A minibinder against a YCII-related domain-containing protein

The target, a YCII-related domain-containing protein from Fomitopsidaceae: MALQPISGTVTAHEAGPHVQLSGSRSDSSVMRKQRSPKMSQANLTLSYYVWAPDSKAGDVAQKRQAILAEHTEWITARRADGSVLYGGAILAKDVKLPLASNPEIAGTILIVKADSQEAARKLVEQEPYYKAGVWDTSDIKVAPVLSRA

The starting binder, a 94-residue helical miniprotein: SDEEEEELVRMSLRSMKTAKRIMRRALRAGMTLEEVKDMSETGELVNLDLVENLIRRLERSGDPEVRRRARRYRREFERLKREIERLMRELERN

Predicted complex (target, then binder):
């Protein structure tokens, strides 16, 4: 049986040295396994997406308010040390600015900088909303995000 | 229940103390009130009206011991509110 590989155009992507602290293998091992397509390493950033829906318990909105300052203190510290790149309140419904009233909050989104997905999850577990049960901790999603900026 | 509402009040009073600490640090760092508001996703560090409303409900409890504790919560709330409002005015001048 003859197999004919389809001639693919080598993409313009280049595989550069691996300098990220991600992954379970050494960086030198990763570099030895470069193949194709080559991907430019310039301006690549790796971060972790966190989707944290609020618990459905009836007192969640009041709990959110009750520890708002602790949450603010935590997120300010994590922004200052670079481990939180972005944070926002997820709204239950679409809105327009300027706000006419306080919108219903359905959860929190974060973008975090961490050495691994497991490290990102551990960071999220330190958050006051996690500890106090504002979030539905069984439904938190954490995933890696690759971007160019 | 009264117990759940009292716990929310106690949590909120602790959060007012934390907000006060945040504002004092911000004032020492030369931050403006707007910069402090930008620290929070919603522009708030504490919802004073909500805390007062929780306390007001407890002050109207049918249980005299709950009403007695609510009066103590009220005194602490008013003290913390005055301090927070003073700090907000000082931050506004930065």
């Amino acid at each position: 049986m003859a197999l004919q590989p389809i001639s693919g155009t080598v993409t313009a992507h280049e595989a550069g040295p691996h300098v990220q602290l991600s992954g379970s293998r050494s960086d030198s091992s990763v570099m030895r396994k470069q193949r194709s397509p080559k991907m430019s390493q310039a301006n690549l950033t790796l971060s972790y997406y966190v989707w944290a829906p609020d618990s459905k318990a009836g007192d969640v909105a009041q709990k959110r308010q009750a520890i708002l300052a602790e949450h603010t203190e935590w997120i300010t510290a994590r922004r200052a040390d670079g481990s939180v790149l972005y944070g926002g309140a997820i709204l239950a419904k679409d809105v327009k600015l300027p706000l006419a009233s306080n919108p219903e909050i359905a959860g929190t989104i974060l973008i975090v900088k961490a050495d691994s997905q497991e490290a990102a999850r551990k960071l999220v577990e330190q958050e006051p909303y996690y500890k106090a049960g504002v979030w539905d901790t069984s439904d938190i999603k954490v995933a890696p995000v690759l971007s160019r900026a | 229940s009264d117990e759940e509402e009292e716990e929310l009040v106690r949590m909120s009073l602790r959060s007012m103390k934390t907000a006060k600490r945040i504002m004092r640090r911000a004032l020492r760092a030369g931050m403006t009130l707007e910069e402090v508001k930008d620290m929070s996703e919603t522009g708030e560090l504490v919802n004073l009206d909500l805390v007062e409303n929780l306390i007001r409900r407890l002050e109207r409890s049918g249980d005299p011991e709950v009403r007695r504790r609510a009066r103590r919560y009220r005194r602490e709330f008013e003290r913390l509110k005055r301090e927070i409002e003073r700090l907000m005015r000082e931050l506004e001048r930065n």

The site centers on a helical stretch of the target from Q62 to T76. The binder's first helix lies along it, with L8, M11, T18 and I22 providing packing, S15 donating hydrogen bonds, and R21 and R25 pairing with target E73. A binder loop carrying E41, L45 and N47 meets target H71, T72 and Q65. All structures and binding effects here are computed, not measured, and may be mistaken. Each variant is made from the reference, the best design so far, which at first is the starting binder.

In the S40W+E41H+L54N variant, the predicted bond with the target is far weaker than in the reference. Binder E41 originally hydrogen-bonds to target H71, while S40 and L54 only graze the surface. The variant has no reliable pose, so its contacts cannot be read. A bulky tryptophan beside an altered polar contact may be more than the loop can accommodate.

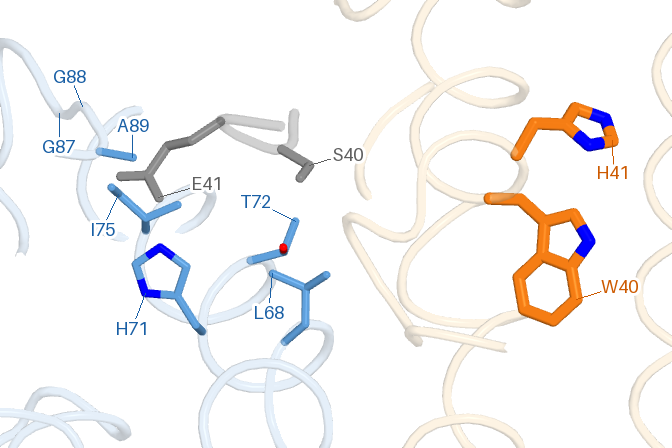
E41H and S40W laid onto the reference pose near target L68, H71 and T72, with old side chains gray, new ones orange and target residues blue. Dashes in these pictures mark polar contacts in a single prediction; a bond that most other predictions lack is treated as absent in the text.

The predicted effect of S40F+E44V on binding is strongly negative. Binder F40 rests against target T72, but V44 gives up the glutamate's light touch on target L68. The binder shifts, and its L45 loses hold of T72, suggesting that the new ring displaces an existing contact.

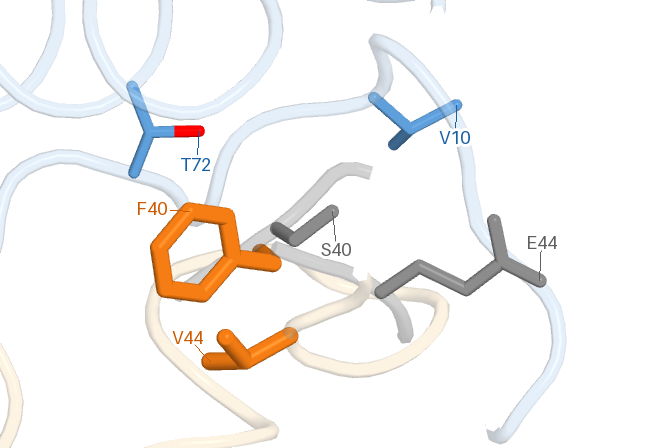
S40F and E44V near target V10 and T72, with the old binder laid onto the new pose.

When L8E+E44I+L54F is put into the binder, predicted affinity falls sharply. Binder L8 had packed against target Q62 and K63, whereas E44 and L54 were marginal. No dependable pose emerges. Charging a hydrophobic contact could be costly, but the three mutations cannot be separated.

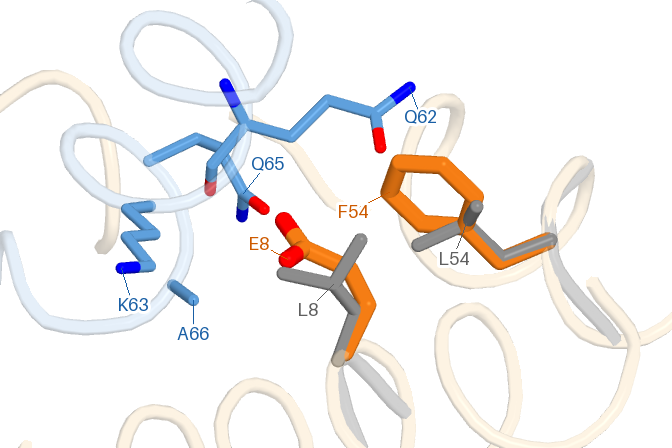
L8E and L54F laid onto the reference pose beside target Q62, K63, Q65 and A66.

The pair S15I+E41L is predicted to underperform the reference by a wide margin. Binder S15 had hydrogen-bonded to target E70 and the backbone of A66 and A69, and binder E41 to target H71. Neither hydrocarbon side chain can make such bonds, which may be why the variant finds no convincing placement.

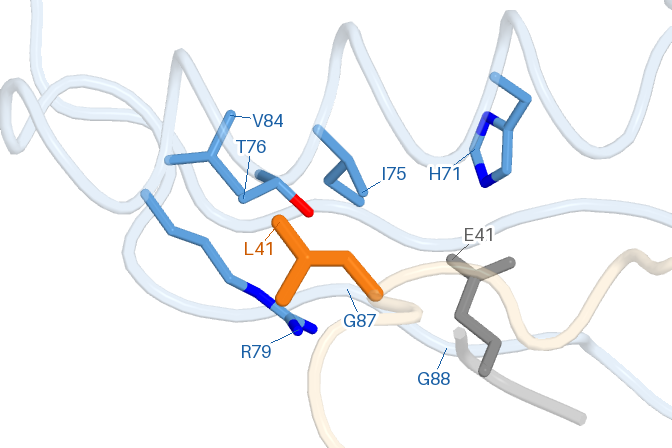
E41L laid onto the reference pose near target H71, I75, T76 and R79.

If T18V+M88E is made, the binder is expected to bind better. Binder V18 lies against target A69, E70 and E73, just as threonine did, and position 88 makes no lasting contact before or after. Valine keeps threonine's shape but replaces its hydroxyl with a methyl, plausibly making it cheaper to bury. An indirect contribution from E88 remains possible. This variant becomes the reference.

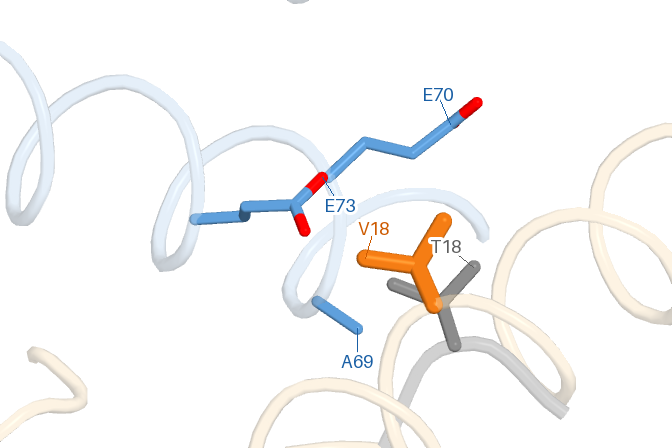
T18V beside target A69, E70 and E73.

Against the reference, the E4A+L8I+M39L variant wins on predicted affinity. Binder position 4 stays clear of the target, I8 keeps target Q62 but lets go of K63, and L39 only brushes target T72 and T76, where methionine had packed. Elsewhere, binder L50 settles against Q62. These contacts do not readily explain the gain.

All three mutations are carried forward. In this new reference, binder E41 forms a salt bridge with target R64, hydrogen-bonds to Y129 and lies against L68 and Y129. Binder R14 pairs with target E70, and the backbone of binder L45 bonds to that of target A69.

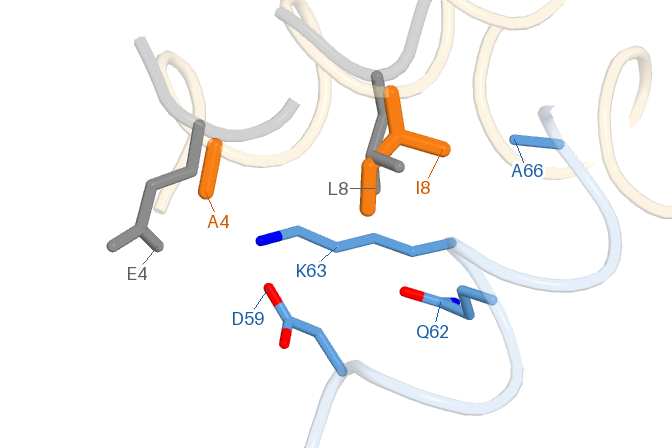
L8I and E4A near target D59, Q62, K63 and A66.

In the I22L+R25Y+L45F variant, the modelled bond with the target is much weaker than in the reference. Binder L22 retains target T72 and E73 but loses A69, and Y25 cannot replace the salt bridge to E73. Binder F45 still meets T72, yet its backbone hydrogen bond to A69 disappears. The fit around target A69 thus loosens from two sides, a possible source of the loss.

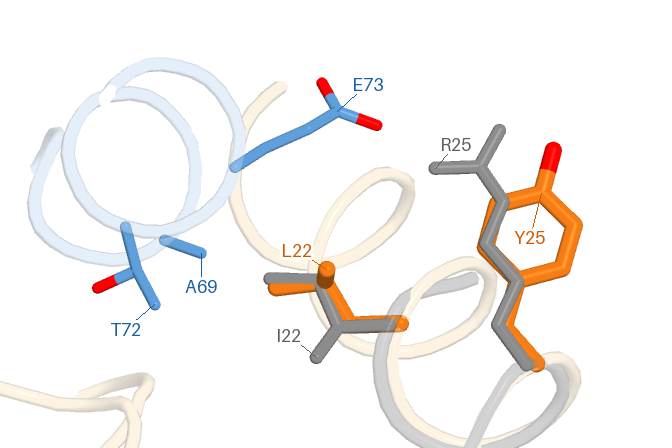
I22L and R25Y beside target A69, T72 and E73.

The computed effect of R14K+R21E+E41D on binding is heavily negative. Binder K14 and E21 lose the arginines' salt bridges to target E70 and E73. Binder D41 leaves target R64, L68 and Y129 and only skims H71, G88 and A89, while binder T42 also comes off L68. Aspartate keeps the charge but is one methylene shorter, so reach may matter at position 41.

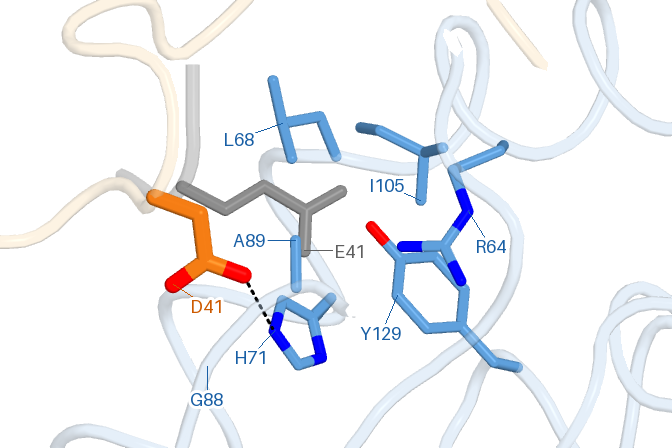
E41D among target R64, L68, H71, G88, A89 and Y129.

With V18Q+R25K in the binder, predicted affinity drops steeply. Binder Q18 keeps valine's neighbors and adds a hydrogen bond to target E73, while K25 loses the salt bridge there. Farther away, binder I22 leaves target T72, and binder E41 trades target R64 and L68 for H71. The longer glutamine may unsettle the interface more than its new bond repays.

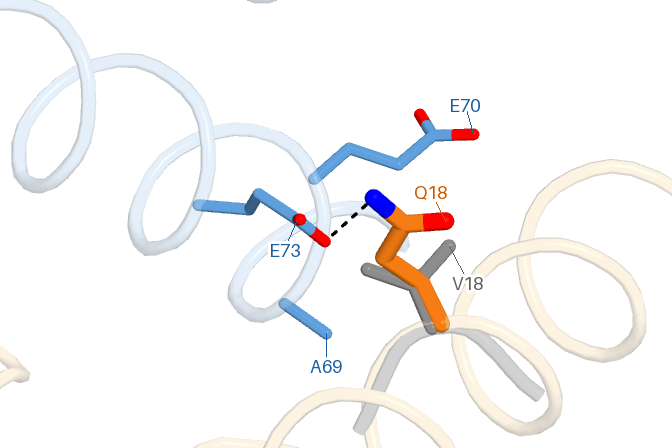
V18Q beside target A69, E70 and E73.

The combination I8L+E41G is predicted to fall far short of the reference. Binder L8 regains target K63, but G41 loses every contact the glutamate made. The hydrogen bonds from binder L45 to target A69 and from binder N47 to target Q65 go too, as does binder L50's contact with Q62. Since earlier references carried L8, suspicion falls on glycine, which removes a side chain and makes the loop more flexible.

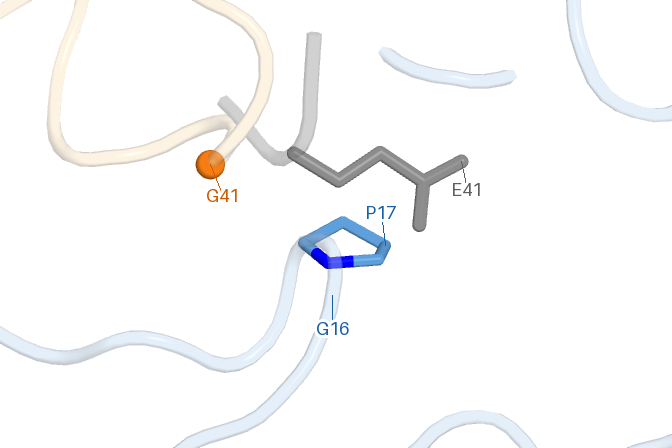
E41G near target G16 and P17, with the old binder laid onto the new pose.

If R25A+L39K is made, the binder is expected to bind about equally well. Binder A25 loses the salt bridge to target E73, K39 grazes target T72 and T76 as leucine did, and binder S15 gains contact with target I67. The R25 bridge therefore looks dispensable, which points to the accompanying mutations or the new side chains in the earlier R25Y and R25K variants. The reference stays unchanged.

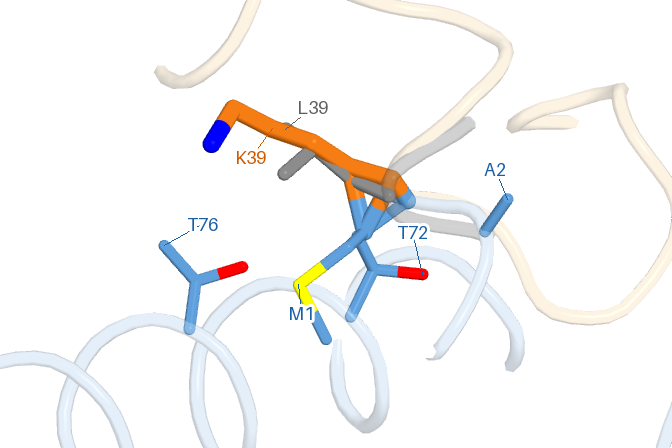
L39K near target M1, A2, T72 and T76.

Against the reference, the S12D+N47D variant loses heavily on predicted affinity. Binder D12 presses on target A66, which serine only brushed. Binder D47 stays beside target Q65 but no longer hydrogen-bonds to it, consistent with losing asparagine's amide donor. Binder M11 and S15 gain contacts, but the backbone bond from binder L45 to target A69 is lost, as is binder L50's packing on Q62. Either new charge could be responsible.

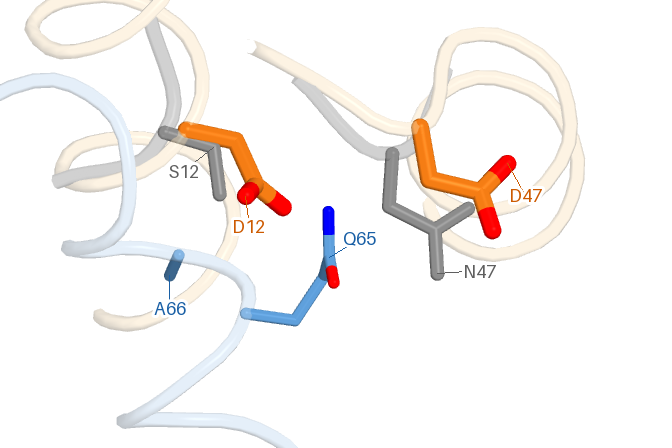
N47D and S12D beside target Q65 and A66.

In the S40F+E44L+R57L variant, the bond with the target is predicted to be far weaker. Binder F40 spreads over target L68, A69 and T72, while L44 remains marginal and position 57 stays out of contact. Meanwhile binder I22 loses A69 and T72, and binder E41 loses L68. Again the ring seems to take surface from its neighbors, although every variant with an aromatic residue at 40 also carries other mutations.

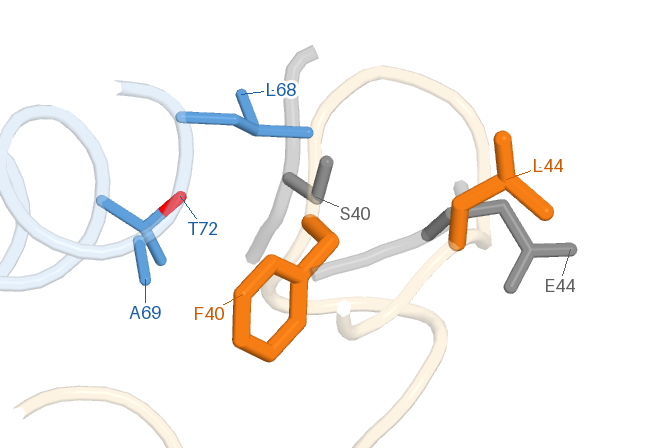
S40F and E44L beside target L68, A69 and T72.

The predicted effect of R21P+L39M on binding is roughly neutral. Binder P21 gives up the salt bridge to target E73, while M39 packs against target T72. Binder R14 and S15 gain packing, and E41 slips off target L68. The R21 bridge also appears expendable, though proline generally strains a helix and this tolerance deserves caution. The reference is retained.

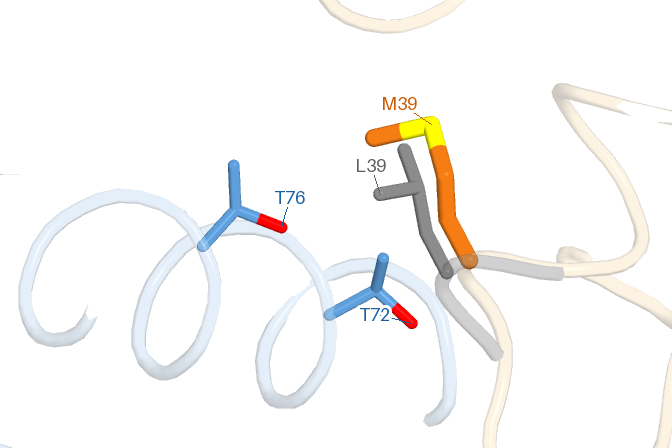
L39M beside target T72 and T76.

When R21W+L45F goes into the binder, computed affinity falls a long way. Binder W21 makes only glancing contact with target E73. Binder F45 keeps its backbone bond and covers target A69 and T72, but binder I22 loses A69, and binder E41 loses target R64 and L68. Because the R21 bridge could be spared before, added bulk is the likelier cause. Both L45F variants cost position 22 its contact with A69.

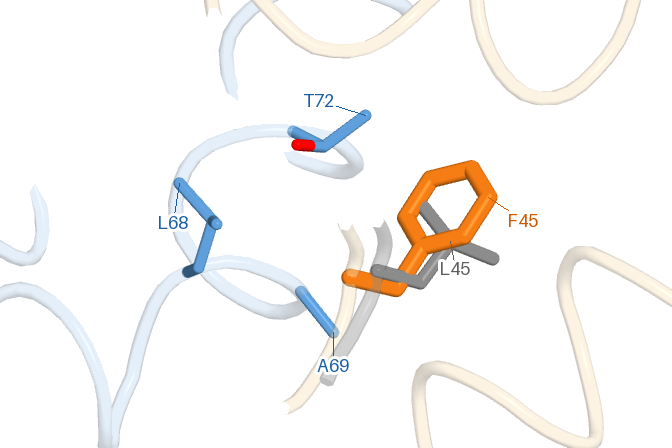
L45F beside target L68, A69 and T72.

The pair I8Q+L45Q is predicted to rank far below the reference. Binder Q8 loosens its contact with target Q62, and Q45 loses both the backbone bond to target A69 and the packing on T72, only brushing Q65 and L68. The binder shifts, its I22 leaves A69, and its E41 turns from target R64 and L68 to H71. Polar amides appear to be poor substitutes at one or both hydrophobic positions.

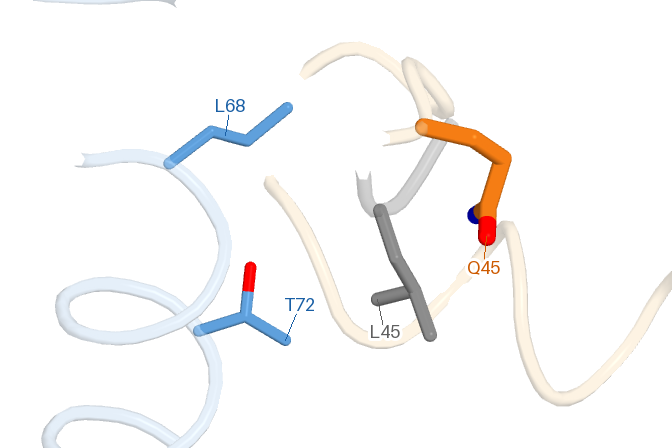
L45Q near target L68 and T72.

If R14L+E41R+E44A is made, the binder is expected to bind much worse. The mutations remove binder R14's salt bridge to target E70 and reverse the charge that binder E41 presented to target R64, while E44 had only a slight contact to lose. No reliable pose results. Repulsion between the arginines is plausible, but unconfirmed.

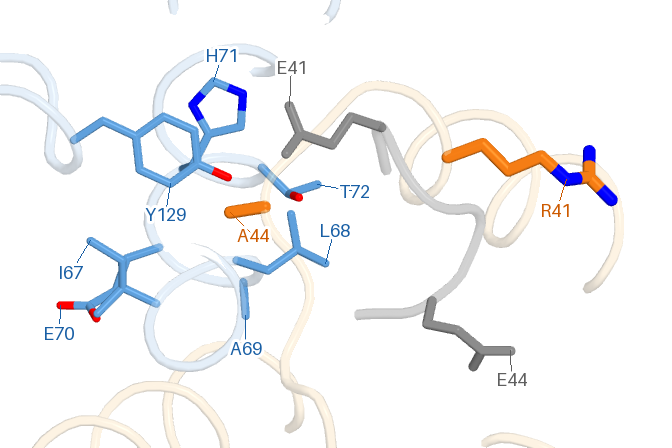
E41R and E44A laid onto the reference pose near target L68, H71, T72 and Y129.

The best design overall carries E4A+L8I+T18V+M39L+M88E. It has a confidently modelled interface and is predicted to bind far better than the starting binder.

Its sequence: SDEAEEEIVRMSLRSMKVAKRIMRRALRAGMTLEEVKDLSETGELVNLDLVENLIRRLERSGDPEVRRRARRYRREFERLKREIERLERELERN

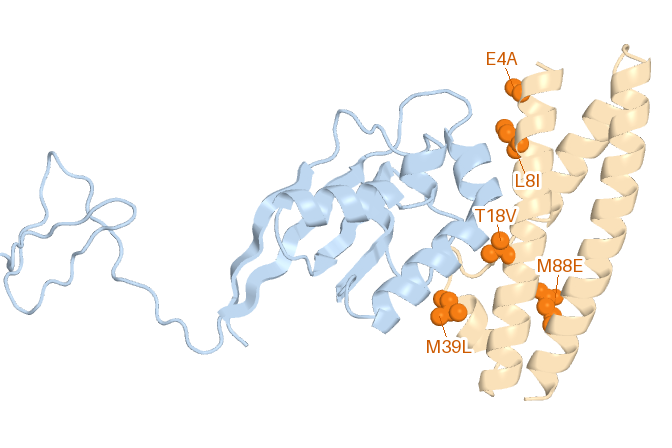
The final complex, with the target pale blue, the binder pale orange and the side chains that differ from the start as orange spheres.

The predictions favor a binder that fits closely around target A69, with compact hydrophobic side chains: valine at binder position 18, isoleucine at 22 and leucine at 45, whose backbone also bonds to the target. Binder I8 and M11 extend the packing toward target Q62, K63 and I67. The favored polar contacts come from a small hydroxyl at binder position 15, an amide at 47 for target Q65, an arginine at 14 for target E70 and, most consistently, a glutamate at 41 long enough to reach target R64 and Y129. Every variant replacing E41 is predicted to bind far worse, though none changes it alone.

Binder position 39 accepts several side chains, and the salt bridges from 21 and 25 to target E73 each appear optional. The predictions disfavor variants with aromatic bulk at binder positions 40 or 45, glutamine at 18, or polar replacements at 8 or 45. Those that replace binder E44 also fare badly, despite its slight contact. Since all mutations come in groups, these preferences are inferences, but they repeatedly suggest that a new contact is worth little if it dislodges the helix and loop already in place.